The target is Prevent-host-death family protein, from Streptomycetaceae.
Target sequence: MTTTPVEANLSELLQKPTDTIARMQSNAHRGIRLHRRGEEDLYLTTAARAEEAVLAVDSTTRIFVAMMKSDPQAVKILTHVFPDAFPWVRYLPDAAVREFLVEFVETARAAVDLDNVSLLAPVIAAWKSTALVHADPELRQALTEPKGDDLGPVEPPEVPGE
Starting binder, a minibinder and the first reference: NEESEEASEEIEARIEFLKQAQQILIQAIERVIQEIKDSEGDPEKREELEDELEQLLKMLIRVGQELVRALSQ

The two are predicted to dock like this:
């Protein structure tokens, strides 16, 4: 974390591909963030680095699934350590944390069965977004406080898998 | 560029260390799970093993987060 992130416009890659790739490979993270006009940023890295990241997540996911198959007490332990993995769950109501745990476990089992850990990312992102809403007192109050001529109560954000 | 190259080598060494730590922790967790199964009838030993499992899981979570960060940032 002591290095500055390497960034470029996508056009720089198209105009100077060898130079841009050299910048990517020479930095500490072997990656470069590419900005696009009005579009989501892209991230370019080597195939090897991307594969290593997938393997790291897959290995952790597989041991969690194995724990849950092997020991009914493992679910209690996993629930207790969940805030270490996802610190933002402390902003969720207890019922929502239980819902997240159930969906996470079901998705992790599918991810292992299908050999595709990327299935976890949207579940985590959706619950993190929900937790961030709860963590913002002004936003939380705006979403839960009834007001007279308001357009009516706002429904909670939808979460993937519900 | 010499500082950039040294930073890249440092990150690669950190990645290898974190991969090794992850494997060691996974093996330790598997061992503790088996010991918990074998501790039926000894509530004190079972509680100690469950505390150990919780600590190993916390370490595994941290190692996994650091490994993903090093690989992608």
């Amino acid at each position: 974390m002591t290095t500055t992130p390497v960034e470029a416009n996508l056009s720089e890659l198209l105009q100077k591909p060898t130079d841009t790739i050299a910048r990517m490979q020479s930095n500490a993270h072997r990656g470069i963030r590419l900005h696009r006009r009005g579009e989501e940023d892209l991230y370019l890295t080597t195939a090897a680095r991307a594969e290593e990241a997938v393997l790291a997540v897959d290995s952790t996911t597989r041991i969690f699934v194995a724990m849950m198959k092997s020991d009914p007490q493992a679910v209690k332990i996993l629930t207790h350590v969940f805030p270490d993995a996802f610190p933002w769950v402390r902003y969720l109501p207890d019922a929502a944390v239980r819902e997240f745990l159930v969906e996470f476990v079901e998705t992790a089992r599918a991810a292992v069965d299908l050999d595709n850990v990327s299935l976890l990312a949207p579940v985590i992102a959706a619950w993190k977004s929900t937790a961030l809403v709860h963590a913002d007192p002004e936003l939380r109050q705006a979403l839960t406080e009834p007001k007279g001529d308001d357009l009516g109560p706002v429904e909670p954000p939808e979460v993937p898998g519900e | 560029n010499e500082e950039s190259e040294e930073a890249s080598e440092e990150i690669e060494a950190r990645i290898e260390f974190l991969k090794q730590a992850q494997q060691i922790l996974i093996q330790a967790i598997e061992r503790v799970i088996q010991e918990i199964k074998d501790s039926e009838g000894d509530p004190e030993k079972r509680e100690e093993l469950e505390d150990e499992l919780e600590q190993l899981l916390k370490m595994l979570i941290r190692v996994g987060q650091e490994l993903v960060r090093a690989l992608s940032q």
Every structure and every binding outcome described here is computed from structural models; none is a laboratory measurement.

Q: Would Leu67 to Met be considered an affinity-maturing change?

A: No, it is predicted to erode affinity, so the reference stays as it is. Leu67 sits in the binder's second helix, where its side chain packs against the target's Ala56. With Met67 the model no longer settles on a placement it can trust, so no new contact can be read. Both side chains are hydrophobic and similar in size; Met is the more flexible, which may make it a less settled neighbor for a small alanine, but the contacts don't prove that.

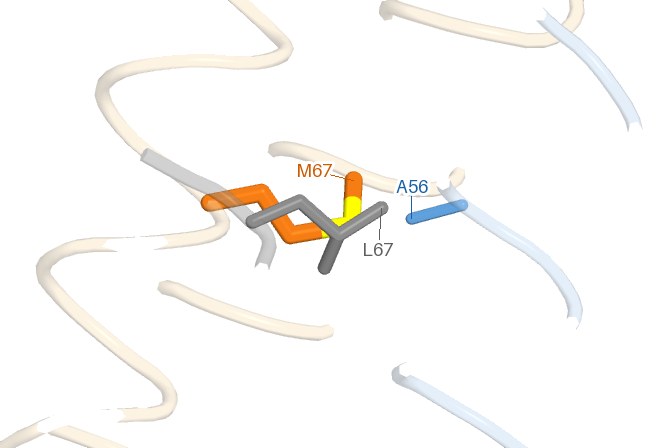
Close-up of Leu67 to Met, with the old side chain in gray, the new one in orange and the target's Ala56 in blue. Here and below, any dashes link polar atoms that lie close in one sampled model; only those that persist from model to model count as bonds in the text.

Q: If you have time, could you check for me whether Ile15 to Lys gives the target a stronger partner than the reference?

A: No, the modelled result is a weaker partner, and Ile15 stays. This residue is in the binder's first helix and only grazes the target's Arg49. The lysine mutant has no reliable placement to inspect. A likely reason is charge: Lys15 brings a positive group toward a region where the target already has a positive arginine, and it gives up a hydrophobic side chain to do so.

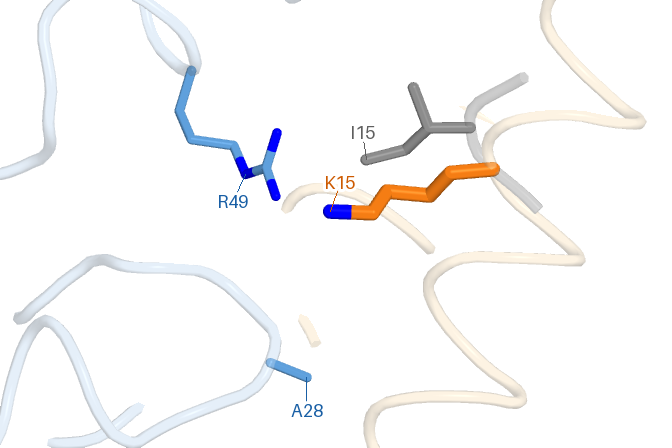
Close-up of Ile15 to Lys, with the target's Ala28 and Arg49 drawn.

Q: Had the design carried Gln22 to Pro, Arg46 to Lys, Glu50 to Ile and Leu71 to Ile together, would the binder hold onto the target more firmly?

A: No, less firmly, according to the prediction, and none of the four edits is kept. In the reference, Gln22 on the first helix uses its side chain to hydrogen-bond with the backbone of the target's Ala56 and with Thr60. On the second helix, Glu50 packs on the target's Ile77, Leu71 packs on Arg49, Glu52 and Ala53, and Arg46 has no steady contact. None of the new residues gets a dependable placement. Proline has no side-chain hydrogen-bonding group and fits poorly inside a helix, so it may contribute, but four edits made at once can't be told apart.

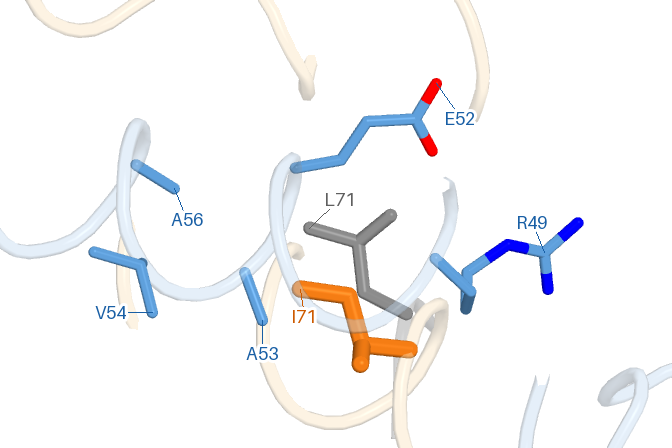
Close-up of Leu71 to Ile, laid onto the earlier design's pose, with the target's Arg49, Glu52, Ala53, Val54 and Ala56 drawn.

Q: Would Ile11 to Phe be considered an affinity-maturing change?

A: No, predicted affinity stays flat, and the reference keeps Ile11. The residue lies near the start of the first helix, packed against the target's Ala28. Phe11 packs against the same alanine. The edit swaps one hydrophobic side chain for a larger, aromatic one, and the unchanged contact suggests that the extra bulk finds nothing new to hold.

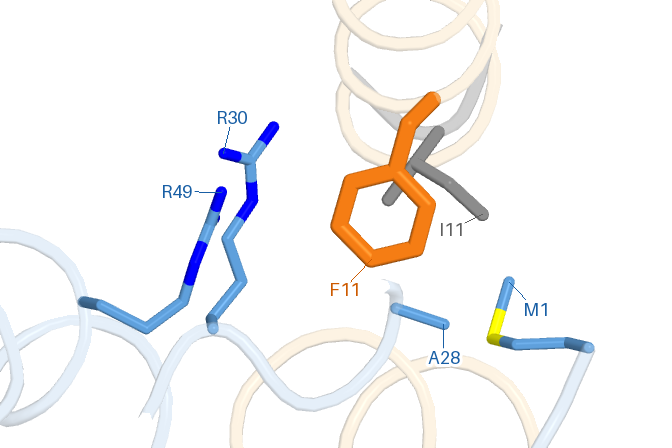
Close-up of Ile11 to Phe, with the target's Met1, Ala28, Arg30 and Arg49 drawn.

Q: Could you also check whether Gln22 to Asp gives the target a stronger partner than the reference?

A: No, a weaker one is expected, and Gln22 stays. The reference glutamine makes two side-chain hydrogen bonds, one to the backbone of the target's Ala56 and one to Thr60. For Asp22 the model offers no placement worth trusting. Aspartate is shorter and carries a negative charge in place of a neutral amide, so the likely explanation is that it can't stand in for glutamine in both bonds.

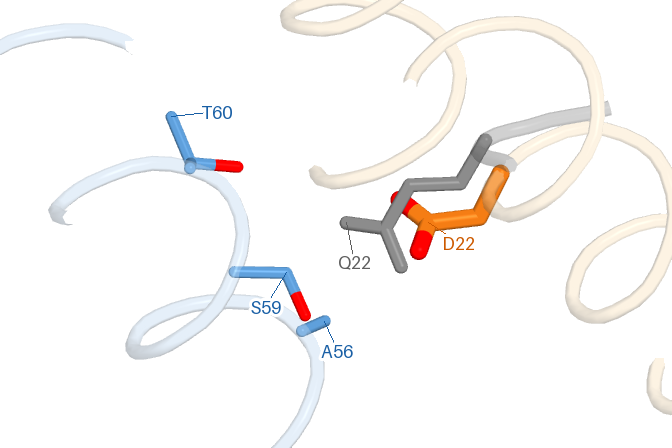
Close-up of Gln22 to Asp, with the target's Ala56, Ser59 and Thr60 drawn.

Q: Had the design carried Ser39 to Asn, would the binder hold onto the target more firmly?

A: No, about as firmly as before, by the model's estimate, so Ser39 remains. This residue is in the loop between the binder's two helices and has no steady contact with the target, either as serine or as asparagine. Exchanging one small polar side chain for another away from the interface would be expected to change little.

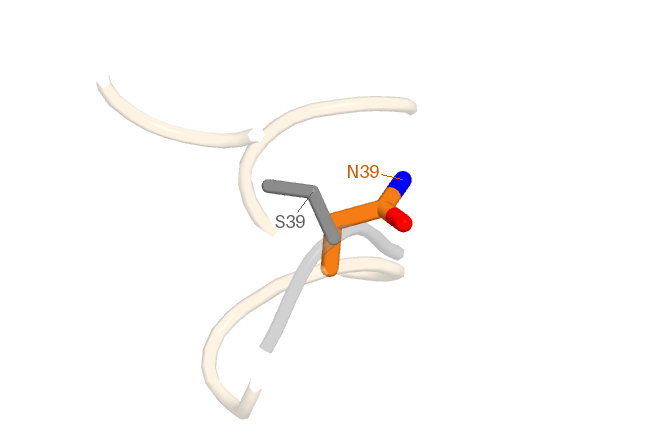
Close-up of Ser39 to Asn, where no target residue is close enough to be drawn.

Q: Would Leu71 to Gln be considered an affinity-maturing change?

A: No, it is predicted to erode affinity, and Leu71 is retained. Near the end of the second helix, Leu71 packs against the target's Arg49, Glu52 and Ala53. Gln71 has no placement firm enough to interpret. The probable cost is polarity: glutamine is about as long as leucine, but its amide is less suited to a packing role.

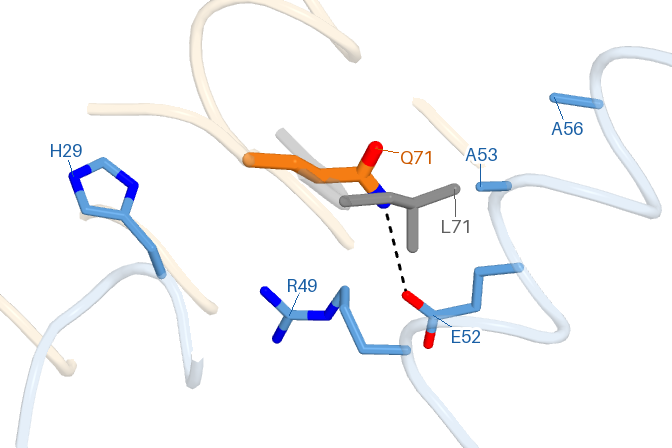
Close-up of Leu71 to Gln, with the target's His29, Arg49, Glu52, Ala53 and Ala56 drawn.

Q: Could you check whether Ser8 to Met gives the target a stronger partner than the reference?

A: No, an equivalent one, as far as the prediction can tell, and Ser8 stays. On the first helix, the Ser8 side chain hydrogen-bonds to the backbone of the target's Ser26. Met8 gives up that bond and packs on the target's Ala28 instead. A polar contact is traded for a hydrophobic one, and the two seem to be worth roughly the same here.

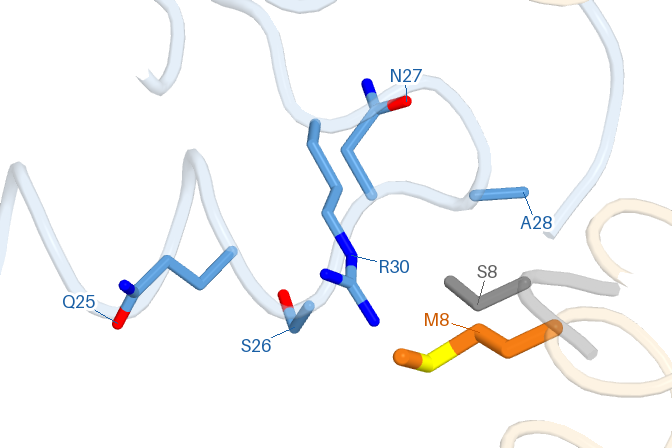
Close-up of Ser8 to Met, with the target's Gln25, Ser26, Asn27, Ala28 and Arg30 drawn.

Q: Had the design carried Val68 to Leu, would the binder hold onto the target more firmly?

A: Yes, more firmly, the model predicts, and this mutant becomes the new reference. Val68, on the second helix, makes only slight contact with the target's Ala56 and Val57. Leu68 packs properly on Ala53 and Val57. Leucine is the larger hydrophobic side chain, so the gain plausibly comes from filling space that valine leaves open.

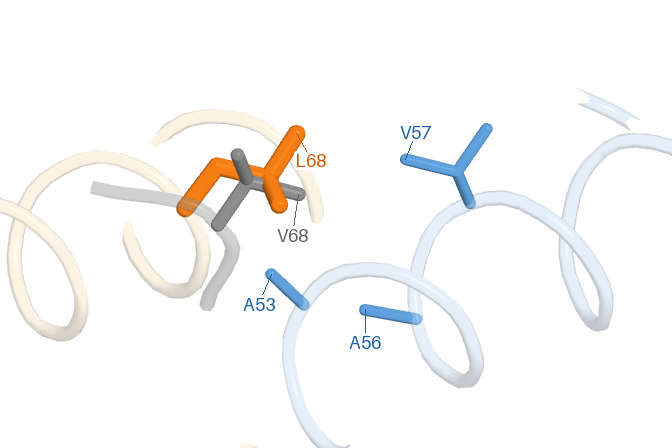
Close-up of Val68 to Leu, with the target's Ala53, Ala56 and Val57 drawn.

Q: With Leu68 now in place, would Ile61 to Met be considered an affinity-maturing change?

A: No, computed affinity erodes, and the reference keeps Ile61. In the second helix, Ile61 packs on the target's Val81, Asp84 and Ala85. Met61 still packs on Ala85 and adds Phe64, but loses Val81 and Asp84. Nearby, the binder's Leu57 picks up Val81, while Gln65 loses its side-chain hydrogen bond to the backbone of Asp84. That lost bond may outweigh the new packing.

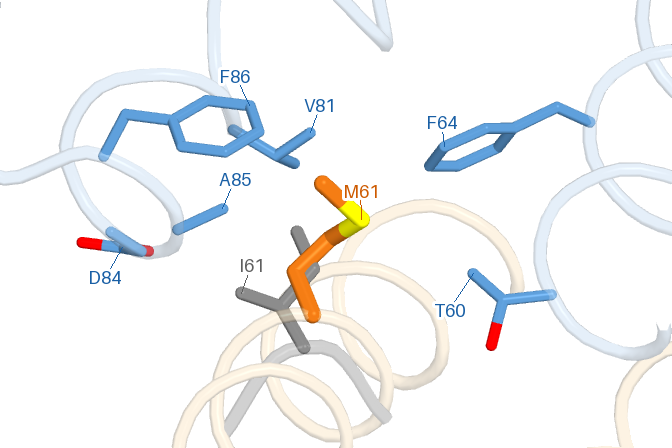
Close-up of Ile61 to Met, with the target's Thr60, Phe64, Val81, Asp84, Ala85 and Phe86 drawn.

Q: Could you check whether Gln22 to Met gives the target a stronger partner than the reference?

A: No, a far weaker one is predicted, and Gln22 stays. Its side chain still hydrogen-bonds to the backbone of the target's Ala56 and to Thr60. Met22 has no trustworthy placement. Methionine is close to glutamine in length but has no amide, which suggests that length alone isn't enough at this position.

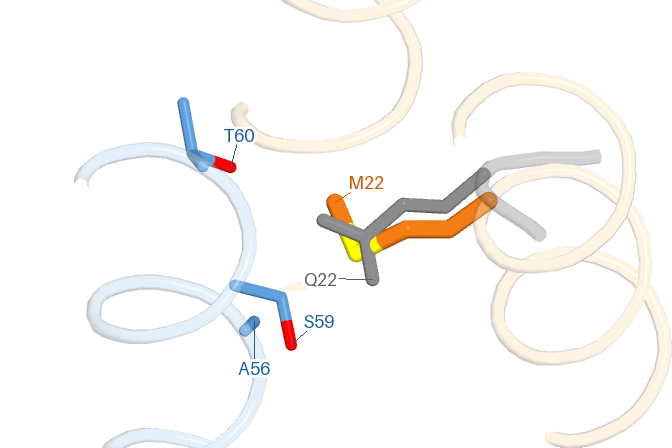
Close-up of Gln22 to Met, with the target's Ala56, Ser59 and Thr60 drawn.

Q: Had the design carried Gln22 to Ser, would the binder hold onto the target more firmly?

A: No, much less firmly in the model, so the reference is unchanged. The same two glutamine hydrogen bonds, to the backbone of the target's Ala56 and to Thr60, are at stake, and Ser22 can't be placed with confidence. Serine is polar but much shorter. The likely lesson is that polarity without reach doesn't serve here either.

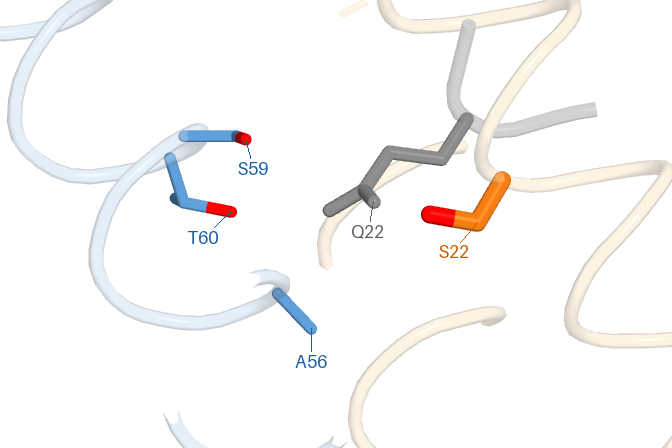
Close-up of Gln22 to Ser, with the target's Ala56, Ser59 and Thr60 drawn.

Q: Would Arg14 to Val be considered an affinity-maturing change?

A: No, it is predicted to erode affinity, and Arg14 stays. This first-helix residue has no steady contact with the target, and neither does Val14. The contacts therefore don't explain the loss. The edit removes a positive charge and a long side chain, but how that would weaken binding remains open.

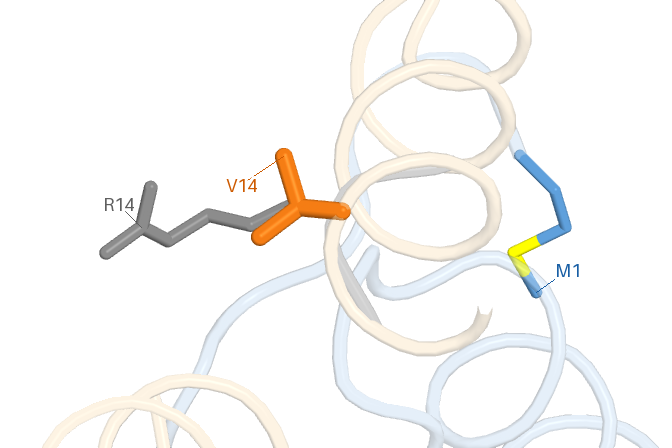
Close-up of Arg14 to Val, with the target's Met1 drawn.

Q: Could you check whether Gln22 to His, Lys37 to Asn, Lys58 to Arg and Ile61 to Tyr, made together, give the target a stronger partner than the reference?

A: No, a far weaker one is expected, and all four edits are dropped. In the reference, Gln22 hydrogen-bonds to the backbone of the target's Ala56 and to Thr60. Lys37, late in the first helix, packs on Ser70. On the second helix, Lys58 packs on Val81 and Asp84, and Ile61 on Val81, Asp84 and Ala85. None of the replacements has a reliable placement. Tyr61 is bulkier and His22 differs in shape from glutamine, but the loss belongs to the group and can't be divided.

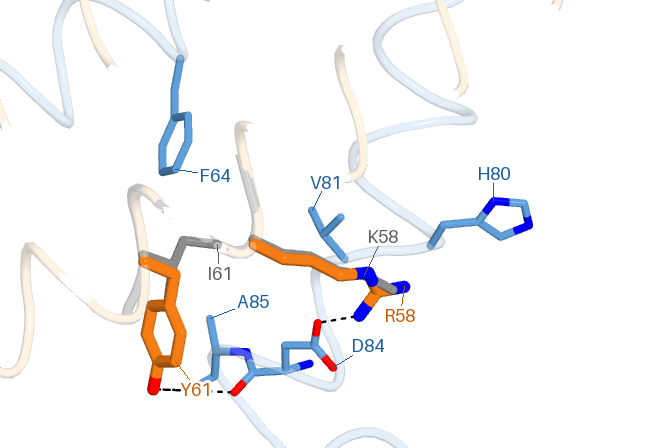
Close-up of Ile61 to Tyr and Lys58 to Arg, with the target's Phe64, His80, Val81, Asp84 and Ala85 drawn.

Q: Had the design carried Gly64 to Thr, would the binder hold onto the target more firmly?

A: Yes, much more firmly by prediction, and Thr64 joins Leu68 in the new reference. Gly64, in the second helix, has no steady contact with the target. Thr64 hydrogen-bonds to the target's Thr60. Elsewhere, the binder's Leu60 now packs on Thr60 and Ile63, and Ser8 gains a hydrogen bond to Arg30. Glycine has no side chain to offer, so a small polar one that reaches Thr60 is a plausible source of the gain.

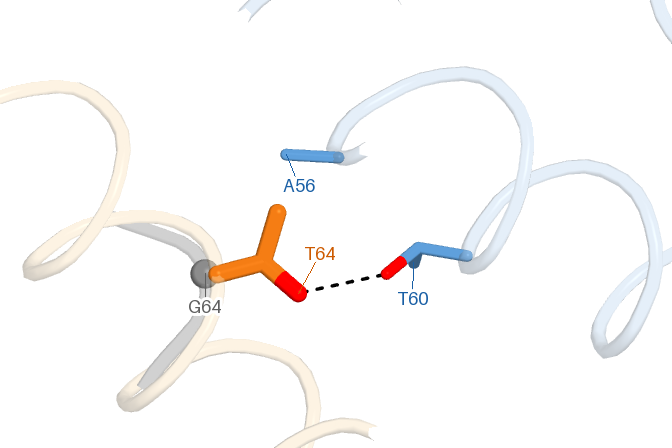
Close-up of Gly64 to Thr, with the target's Ala56 and Thr60 drawn.

Q: Would Ile61 to Leu, tried on this reference, be considered an affinity-maturing change?

A: No, modelled affinity erodes, and Ile61 stays. It now packs on the target's Phe64, Val81, Asp84 and Ala85. Leu61 keeps all of these except Asp84. The binder's Leu57 gains packing on Val81 and Gln65 on Ala85, while Ser8 loses its hydrogen bond to Arg30. Leucine and isoleucine are equal in size and differ only in branching, so the mixed contacts leave the loss only partly explained.

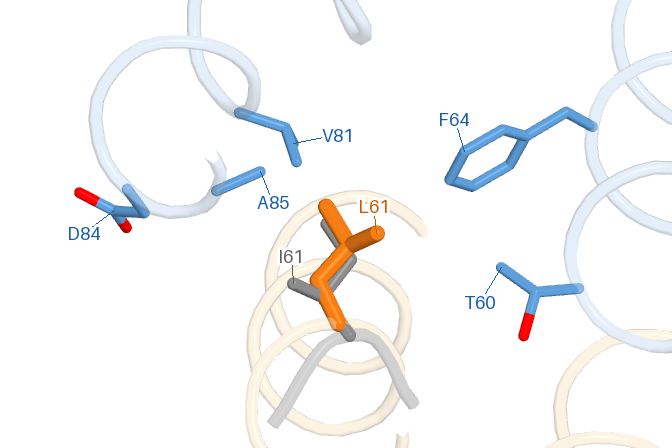
Close-up of Ile61 to Leu, with the target's Thr60, Phe64, Val81, Asp84 and Ala85 drawn.

Q: Could you check whether Ser4 to Gln, Glu50 to Val, Leu60 to Tyr and Ala70 to Leu, made together, give the target a stronger partner than the reference?

A: No, a far weaker one is predicted, and none is carried forward. Ser4, at the start of the first helix, only brushes the target's Ser26. On the second helix, Glu50 packs on Asp71, Gln73 and Ile77, although its charge matches that of nearby Asp71. Leu60 packs on Thr60 and Ile63, and Ala70 makes a backbone hydrogen bond to His29. No replacement can be placed dependably. Tyr60 is larger and more polar than leucine, a possible strain on that packing, but no single edit can be blamed.

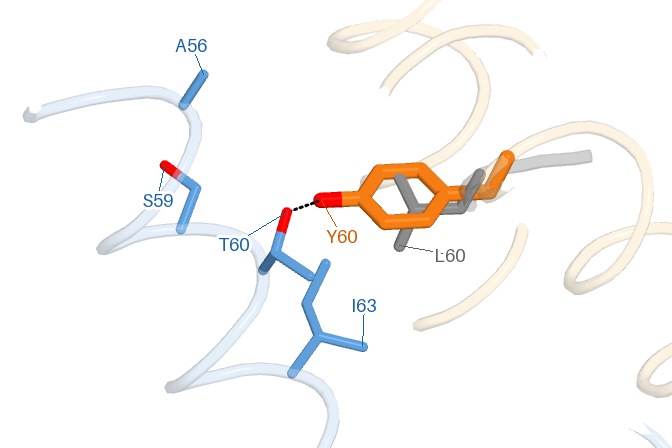
Close-up of Leu60 to Tyr, with the target's Ala56, Ser59, Thr60 and Ile63 drawn.

Q: Had the design carried Ile33 to Leu, Ile61 to Leu, Gln65 to Leu and Ser72 to Gln together, would the binder hold onto the target more firmly?

A: Yes, more firmly, the model predicts, and all four edits enter the reference. On the first helix, residue 33 keeps its packing on the target's Met67 but loses Ala66. On the second, residue 61 exchanges Val81 and Asp84 for Phe82 while keeping Phe64 and Ala85. Residue 65 gives up side-chain hydrogen bonds to the backbone of Asp84 and Ala85 and packs on Phe86. Residue 72 swaps a backbone hydrogen bond to Tyr43 for packing on Ala53. The binder's Arg62 also gains a salt bridge with Asp84, although contacts from Ser8, Glu30 and Lys37 are lost. Leu65 against an aromatic ring is a sensible hydrophobic match, yet the credit belongs to the set. Leu61 alone is predicted to weaken binding, so its value here seems to depend on its companions.

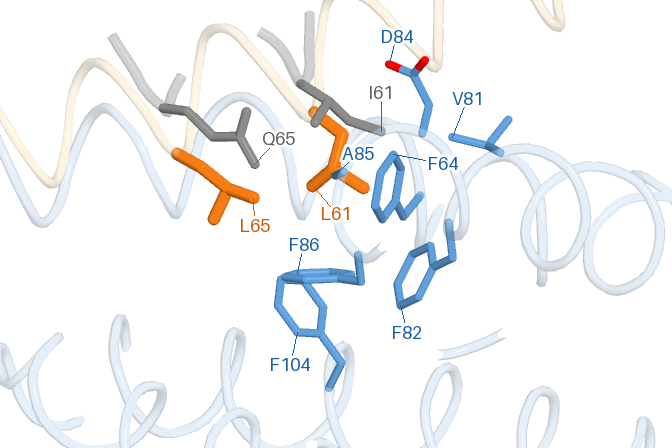
Close-up of Ile61 to Leu and Gln65 to Leu, with the target's Phe64, Val81, Phe82, Asp84, Ala85, Phe86 and Phe104 drawn.

Q: Would Gln22 to Asn, tried on this reference, be considered an affinity-maturing change?

A: No, it is predicted to erode affinity, and Gln22 stays. The glutamine's hydrogen bonds to the backbone of the target's Ala56 and to Thr60 give way to faint contact with Ser59 and Thr60. The binder's Lys19 also loses its packing on Glu52. Asparagine has the same amide on a shorter side chain, so reach is the probable shortfall.

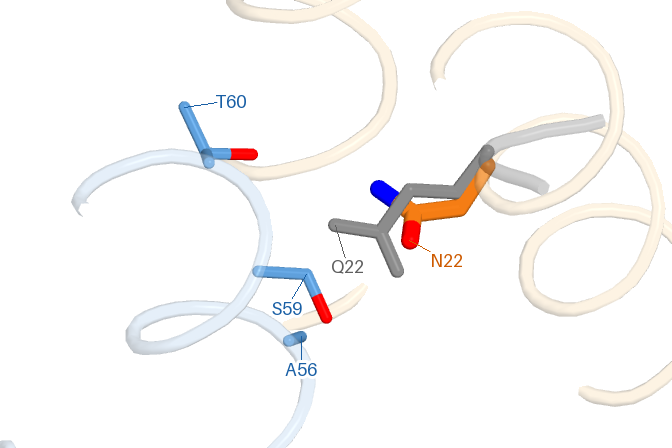
Close-up of Gln22 to Asn, with the target's Ala56, Ser59 and Thr60 drawn.

The overall best is therefore the reference carrying Ile33 to Leu, Ile61 to Leu, Gly64 to Thr, Gln65 to Leu, Val68 to Leu and Ser72 to Gln. It is predicted to bind far better than the starting design.
Best design: NEESEEASEEIEARIEFLKQAQQILIQAIERVLQEIKDSEGDPEKREELEDELEQLLKMLLRVTLELLRALQQ

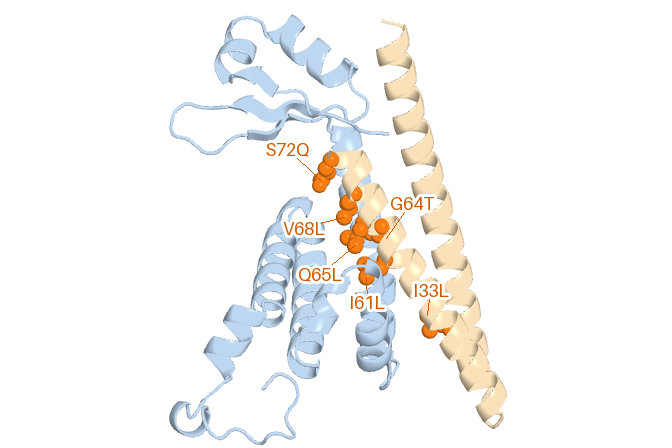
The whole final complex, with the target in pale blue, the binder in pale orange and the side chains that differ from the start shown as orange spheres.

Q: What does this target want from a binder?

A: The predictions favor a first helix with glutamine at position 22. Asp, Ser, Met and Asn each lose there on their own, and Pro and His lose in company. The pattern fits a need for both an amide and enough length to reach the target's Ala56 backbone and Thr60.

Along the second helix, they favor hydrophobic side chains facing the target's helices: Leu67 on Ala56, Leu68 on Ala53 and Val57, and Leu71 on Arg49, Glu52 and Ala53. Met at 67, Val at 68 and Gln at 71 all fare worse. Thr64 adds a small polar contact with Thr60 beside Leu60, and is clearly preferred to glycine.

Position 61 needs more care. Ile beats Met and Leu when each is tried alone, yet Leu belongs to the best design alongside Leu33, Leu65 and Gln72. Those four are best treated as a set, since none of the other three is tested alone.

Charge pairs also appear in the final model, with the binder's Glu12 near Arg30 and Arg49, Lys19 with Glu52, and Arg62 with Asp84. They look sensible to keep, though no edit tests them directly.

What the predictions advise against is shortening or stripping the amide from Gln22, placing a lysine at position 15 near Arg49, and putting a polar side chain at 71. Arg14 is also better left alone, for reasons the contacts don't show. Positions 8, 11 and 39 appear more tolerant: the single edits tried there leave predicted affinity about level.